The target is a DUF1330 domain-containing protein.

Target sequence: MPAYWMARARVNTPDEYKKYAEQVPAILKNHGGKVLARGGDFKIMEGTDHFQRFVIIEFPTMEQGIACFNSEAYQSAAKFRRTDGAGEVEIVMLDGI

Starting minibinder: SPSYVMIILRQMIEFLAKHPDDPAAEARAAALEMLRDELARVAANEGEPPEGSGSEAAERLAEEILELHRDAADSPAMKSLKRFVDIIFGDF

A model of the two together, with the target as the first chain:
């Protein structure tokens, strides 16, 4: 069963956020992540306009998605987006159907 | 509902505006004017660029600004803008 990392982000401190963001593609690839949507056009159909980055990553399984998020590599990279609120990031790991 | 291009333009404006004492004051002011003018044009056109995609429109304007002010690339304001552009239009 595939799983989906669904994220939305607001970049508050681009210098720090970029240090996180540039590491992430390799980390996802190492855990079998496949980018389905990232950085393209979007439209806010309803709700907040606070976020300007939306990402959908497909993983082969829920366990691989969670392992990616909990990995030392990802958590080390995530320190850059967490420092002084450099990124406001919301991530949900979803089961596929 | 705000469009992609409106959201991205507002964020670029915010990053430049956060550096009021930037050493490249003229480059920062010119970039802000270009971004605010484009935001106004997009808002007047129901929140959409007149032609093309919002992603293409926002990226072209950002690249134009960074090229016009390449001599100021080391200033905090222009670096902040460049980093944001890399994030939004880059590999992640």

All structures here are computed models, and the binding outcomes are predictions drawn from them, not measurements.

The first candidate changes binder Tyr4 to Asn and Gln11 to Ile, both in helix 1. Tyr4 rests against target Asp41 and Phe42, while Gln11 hydrogen-bonds to target Gln52. The pair is predicted to be strongly affinity-reducing. No reliable bound arrangement emerges, possibly because an aromatic surface and a hydrogen bond disappear together.

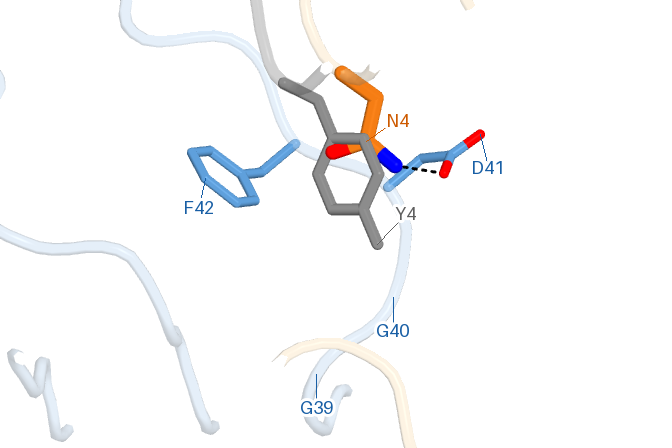
Binder Tyr4 to Asn, with the old side chain gray, the new one orange, and target Gly39, Gly40, Asp41 and Phe42 blue. Throughout, dashed lines are the polar contacts of just the one model drawn; only those that persist from model to model count as bonds in the text.

In binder helix 4, the next candidate combines Arg83 to Gln with Ile88 to Glu. Arg83 forms a salt bridge with target Asp15, and Ile88 grazes target Gly39, Gln52 and Arg53. With these mutations, predicted affinity falls far below that of the start. The binder cannot be placed confidently, so contacts offer no explanation.

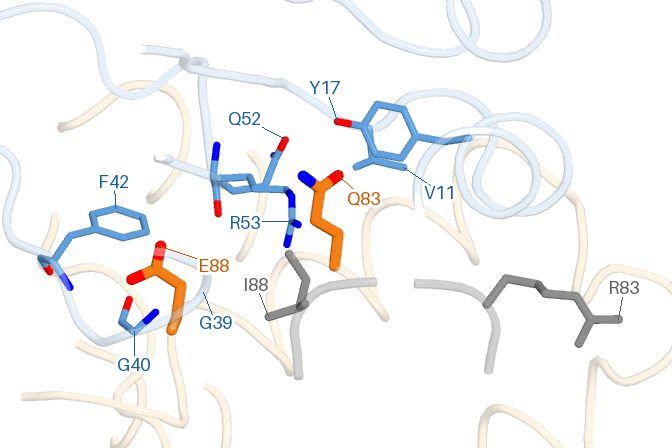
Arg83 to Gln and Ile88 to Glu, overlaid on the earlier pose near target Gly39, Gln52 and Arg53.

Binder Gln11 to Leu comes with Asp86 to Gln, replacing residues that touch target Gln52 and Lys18, respectively. Once both are introduced, the modelled interaction weakens sharply, and the start remains the running best. There is no dependable complex to inspect. Leucine, like isoleucine, cannot make the side-chain hydrogen bond, though either mutation could be responsible.

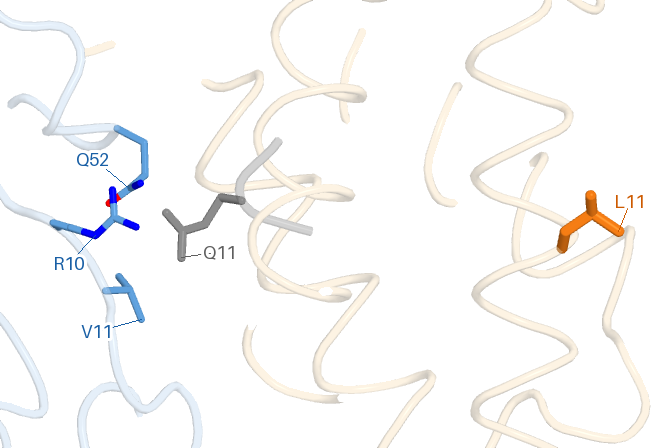
Gln11 to Leu, overlaid on the earlier pose beside target Arg10, Val11 and Gln52.

Another candidate pairs binder Gln11 to Ser with Ile88 to Gln, changing two neighbours of target Gln52. Introducing them increases predicted affinity, and both carry forward in the running best. Ser11 keeps the hydrogen bond to Gln52 and Gln88 adds one to its backbone, although binder Ile8 loses contact with it. Small or neutral polar partners seem to suit this spot, but the credit cannot be divided.

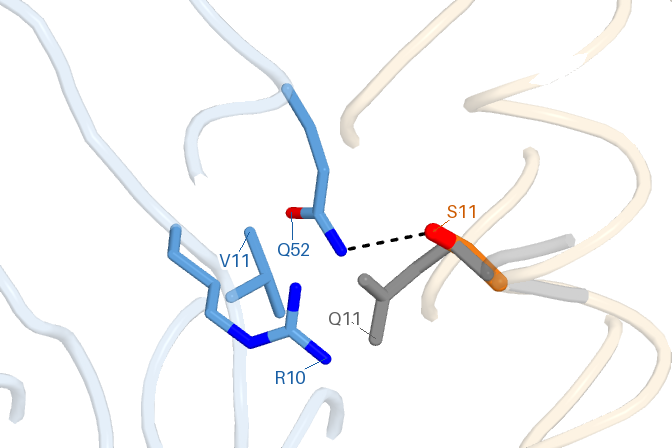
Gln11 to Ser beside target Arg10, Val11 and Gln52.

Binder Gly54 to Gln alters a helix 3 residue whose backbone hydrogen-bonds to target Asp41. The change is computed to be roughly affinity-neutral and is not kept. Gln54 retains the bond and leans against Asp41. Small gains may be offset by the lost salt bridge between binder Glu48 and target Lys43.

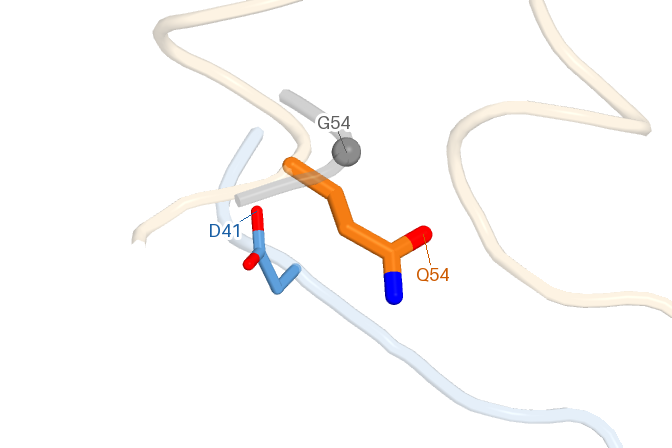
Gly54 to Gln beside target Asp41.

Binder Ile87 to Ala changes a helix 4 residue nestled among target Val11, Pro14, Tyr17, Lys18 and Arg53. With alanine there, expected affinity drops steeply. The model finds no convincing placement, probably because a methyl group cannot fill the space that isoleucine occupies.

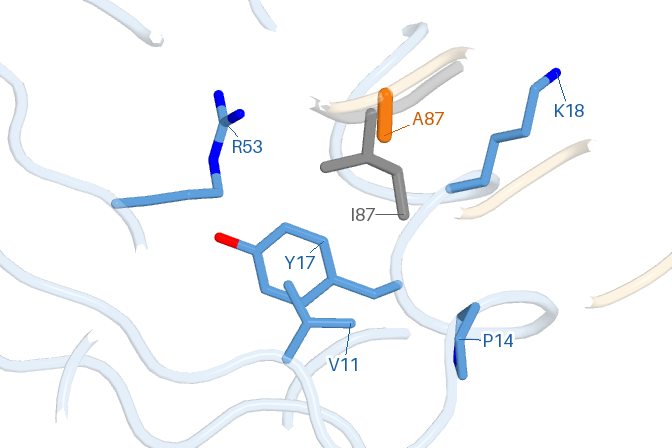
Ile87 to Ala, overlaid on the earlier pose among target Val11, Pro14, Tyr17, Lys18 and Arg53.

At the binder's C-terminus, Phe92 to Tyr modifies a ring lying against target Lys18, Ala21, Glu22 and Pro25. The predicted interaction persists about unaltered, so Phe92 stays. Tyrosine keeps these contacts and the backbone hydrogen bond to target Arg53, suggesting that its hydroxyl adds little.

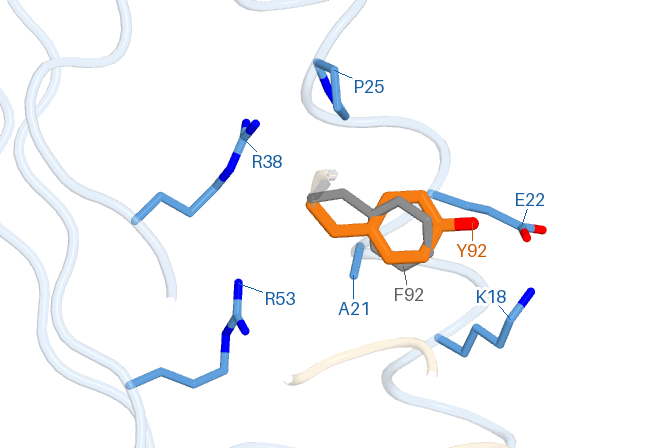
Phe92 to Tyr near target Lys18, Ala21, Glu22, Pro25 and Arg53.

Next come binder Pro2 to Ala and Ser11 to Arg. Pro2, in the opening loop, touches target Asp49, and Ser11 bonds to target Gln52. Introducing the pair decreases computed affinity. Ala2 makes no lasting contact, while Arg11 hydrogen-bonds to Gln52 and the backbone of target Val11 but sits near target Arg10. Charge repulsion and lost packing may outweigh those bonds.

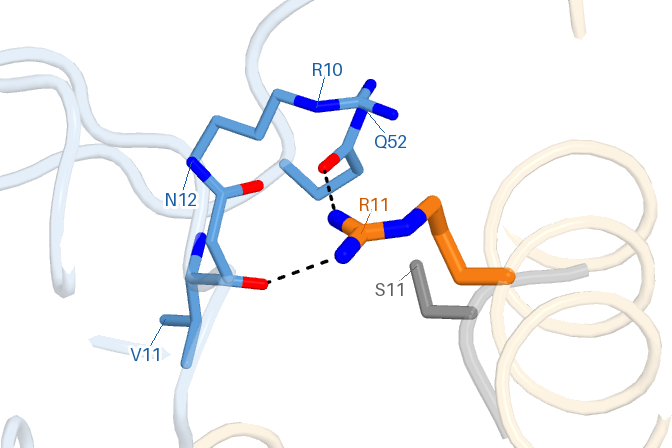
Ser11 to Arg near target Arg10, Val11, Asn12 and Gln52.

Binder Ser55 to Arg replaces a helix 3 residue that touches target Asp41 and bonds to it through the backbone. This is predicted to be affinity-enhancing and joins the running best. Arg55 instead hydrogen-bonds to the backbone of target Gly39. Its reach may help, as may a positive charge near Asp41, though no salt bridge appears.

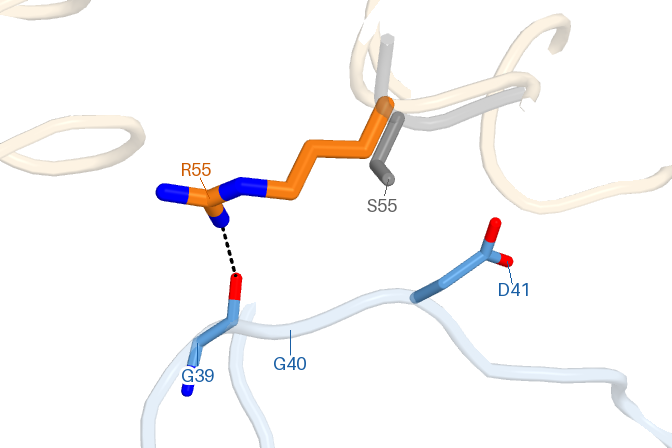
Ser55 to Arg beside target Gly39, Gly40 and Asp41.

Binder Ile7 to Thr is tried with Ser80 to Tyr. Ile7 sits against target Phe42, Ile44 and Gln52, whereas Ser80 only brushes target Pro14. With both introduced, modelled affinity falls a long way, and no trustworthy complex results. Threonine may be too small and polar for that hydrophobic patch, or tyrosine may crowd the interface.

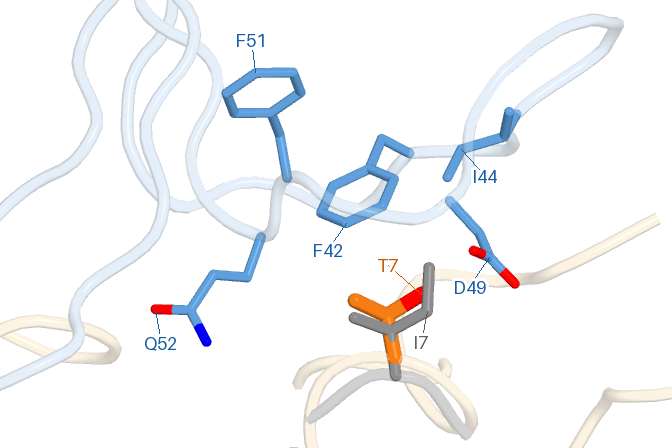
Ile7 to Thr near target Phe42, Ile44 and Gln52.

Binder Phe92 to Trp enlarges the terminal ring, which in the running best contacts target Ala21 and Glu22. Once it is introduced, the predicted interaction weakens. Trp92 meets target Ala21 and Pro25 but loses the backbone hydrogen bond to target Arg53, perhaps because its bulk displaces the chain end.

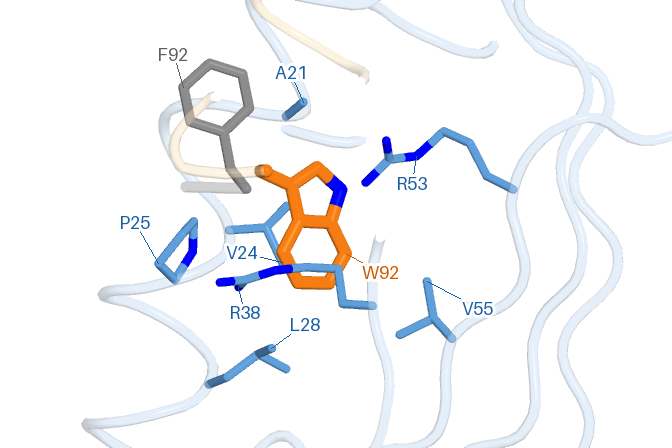
Phe92 to Trp near target Ala21, Pro25 and Arg53.

The next candidate combines binder Phe15 to Ile with Arg83 to Ala. Phe15, in helix 1, covers target Val11, Asn12 and Pro14. Arg83 lies along target Pro14, Asp15 and Lys18, pairing its charge with Asp15. Introducing both greatly increases predicted affinity, making this the running best.

Ile15 touches only Pro14, and Ala83 keeps its neighbours without the salt bridge. Meanwhile, binder Ser80 gains a hydrogen bond to target Asp15, binder Asp86 a salt bridge to target Lys18, and binder Ile8 renewed contact with target Gln52. Smaller side chains plausibly let the helices seat better, though neither mutation is tested alone.

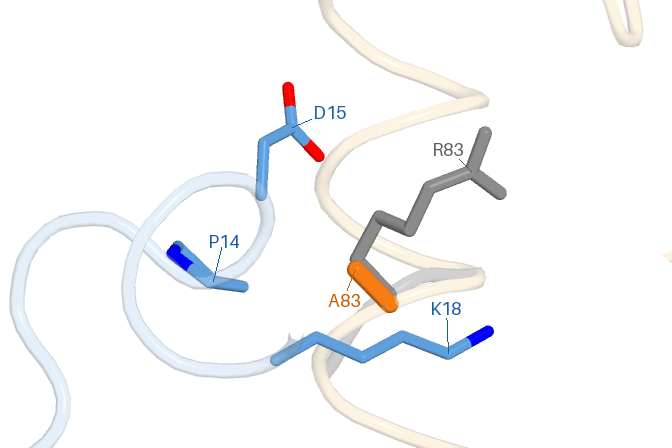
Arg83 to Ala beside target Pro14, Asp15 and Lys18.

Binder Arg55 to Phe comes with Asp86 to Phe. Arg55 now only skims target Gly39 through Asp41, while Asp86 holds its salt bridge to target Lys18. The combination is computed to be strongly affinity-reducing. Phe55 contacts target Gly40 and Asp41, and Phe86 contacts Lys18, but such packing probably cannot replace the lost charges.

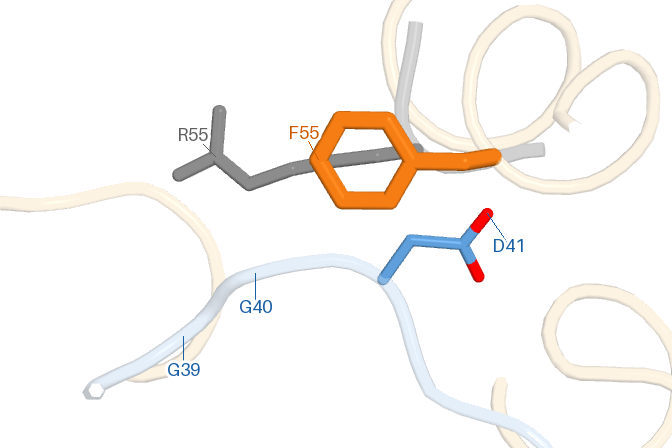
Arg55 to Phe beside target Gly39, Gly40 and Asp41.

Binder Ile8 to Thr is paired with Gly54 to Ile. Ile8 rests on target Gln52, and Gly54 hardly reaches target Asp41. With these mutations, expected affinity falls. Ile54 presses against Asp41, but Thr8 has no stable partner and binder Ser80 loses its bond to target Asp15. Those losses may outweigh new backbone hydrogen bonds elsewhere.

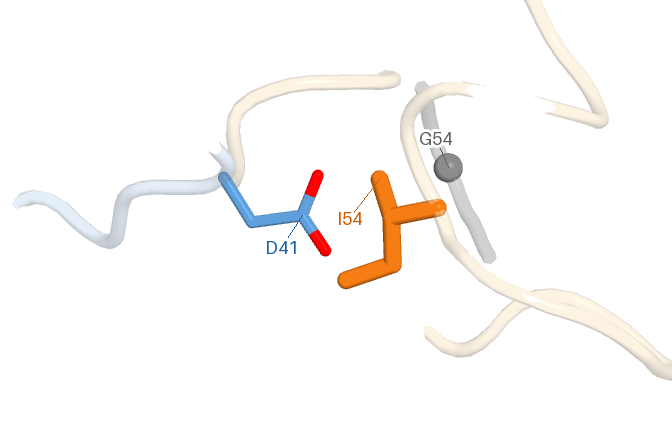
Gly54 to Ile beside target Asp41.

Another candidate takes binder Ile7 to Lys and Phe92 to Val. Ile7 occupies the target's Phe42 and Ile44 patch, and Phe92 spans the target helix from Lys18 to Pro25. Once both are in place, the modelled interaction weakens. Lys7 bonds to the backbone of target Asp49 but approaches the like charge of target Arg10, and the binder's own Arg10 loses its salt bridge to Asp49. Val92 makes backbone bonds to target Arg38 and Arg53 yet packs only against target Ala21. Repulsion and reduced coverage could both contribute.

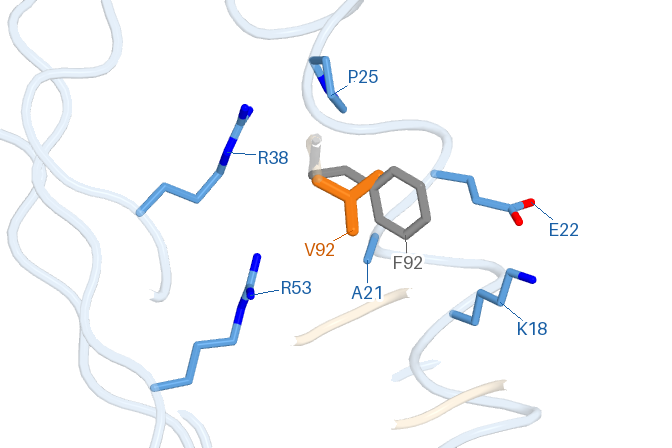
Phe92 to Val near target Ala21, Arg38 and Arg53.

Binder Ile15 to Val trims a side chain touching target Pro14. Introducing it leaves predicted affinity essentially unchanged, so Ile15 stays. Valine still reaches Pro14, suggesting that the extra carbon matters little.

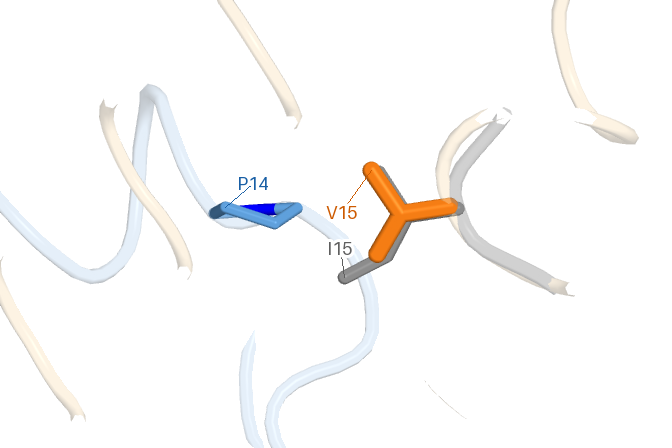
Ile15 to Val beside target Pro14.

The best design overall carries Gln11 to Ser, Phe15 to Ile, Ser55 to Arg, Arg83 to Ala and Ile88 to Gln. Its interface is confidently modelled, and it is predicted to bind far better than the start.

Final sequence: SPSYVMIILRSMIEILAKHPDDPAAEARAAALEMLRDELARVAANEGEPPEGSGREAAERLAEEILELHRDAADSPAMKSLKAFVDIQFGDF

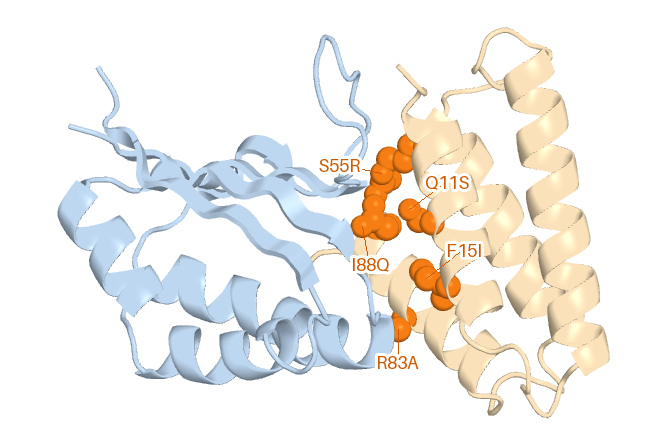
The whole final complex, with the target pale blue, the binder pale orange and side chains that differ from the start as orange spheres.

The predictions favor a binder with hydrophobic anchors: Ile87, alongside Phe84, against target Val11 and Pro14, and probably Tyr4 and Ile7 around target Phe42. Only Ile87 among these is tested alone. Binder position 92 suits Phe or Tyr better than Trp.

Around those anchors, the models prefer neutral hydrogen-bonding residues at binder positions 11 and 88 for target Gln52, Arg at 55 near target Gly39, and Asp at 86 facing target Lys18. Near target Pro14, they favor Ile or Val at binder position 15 together with Ala at 83. They argue against shrinking Ile87 to Ala and, less certainly because the mutations come in pairs, against hydrophobic residues at 11, removing the charge at 86, or placing a positive charge near target Arg10.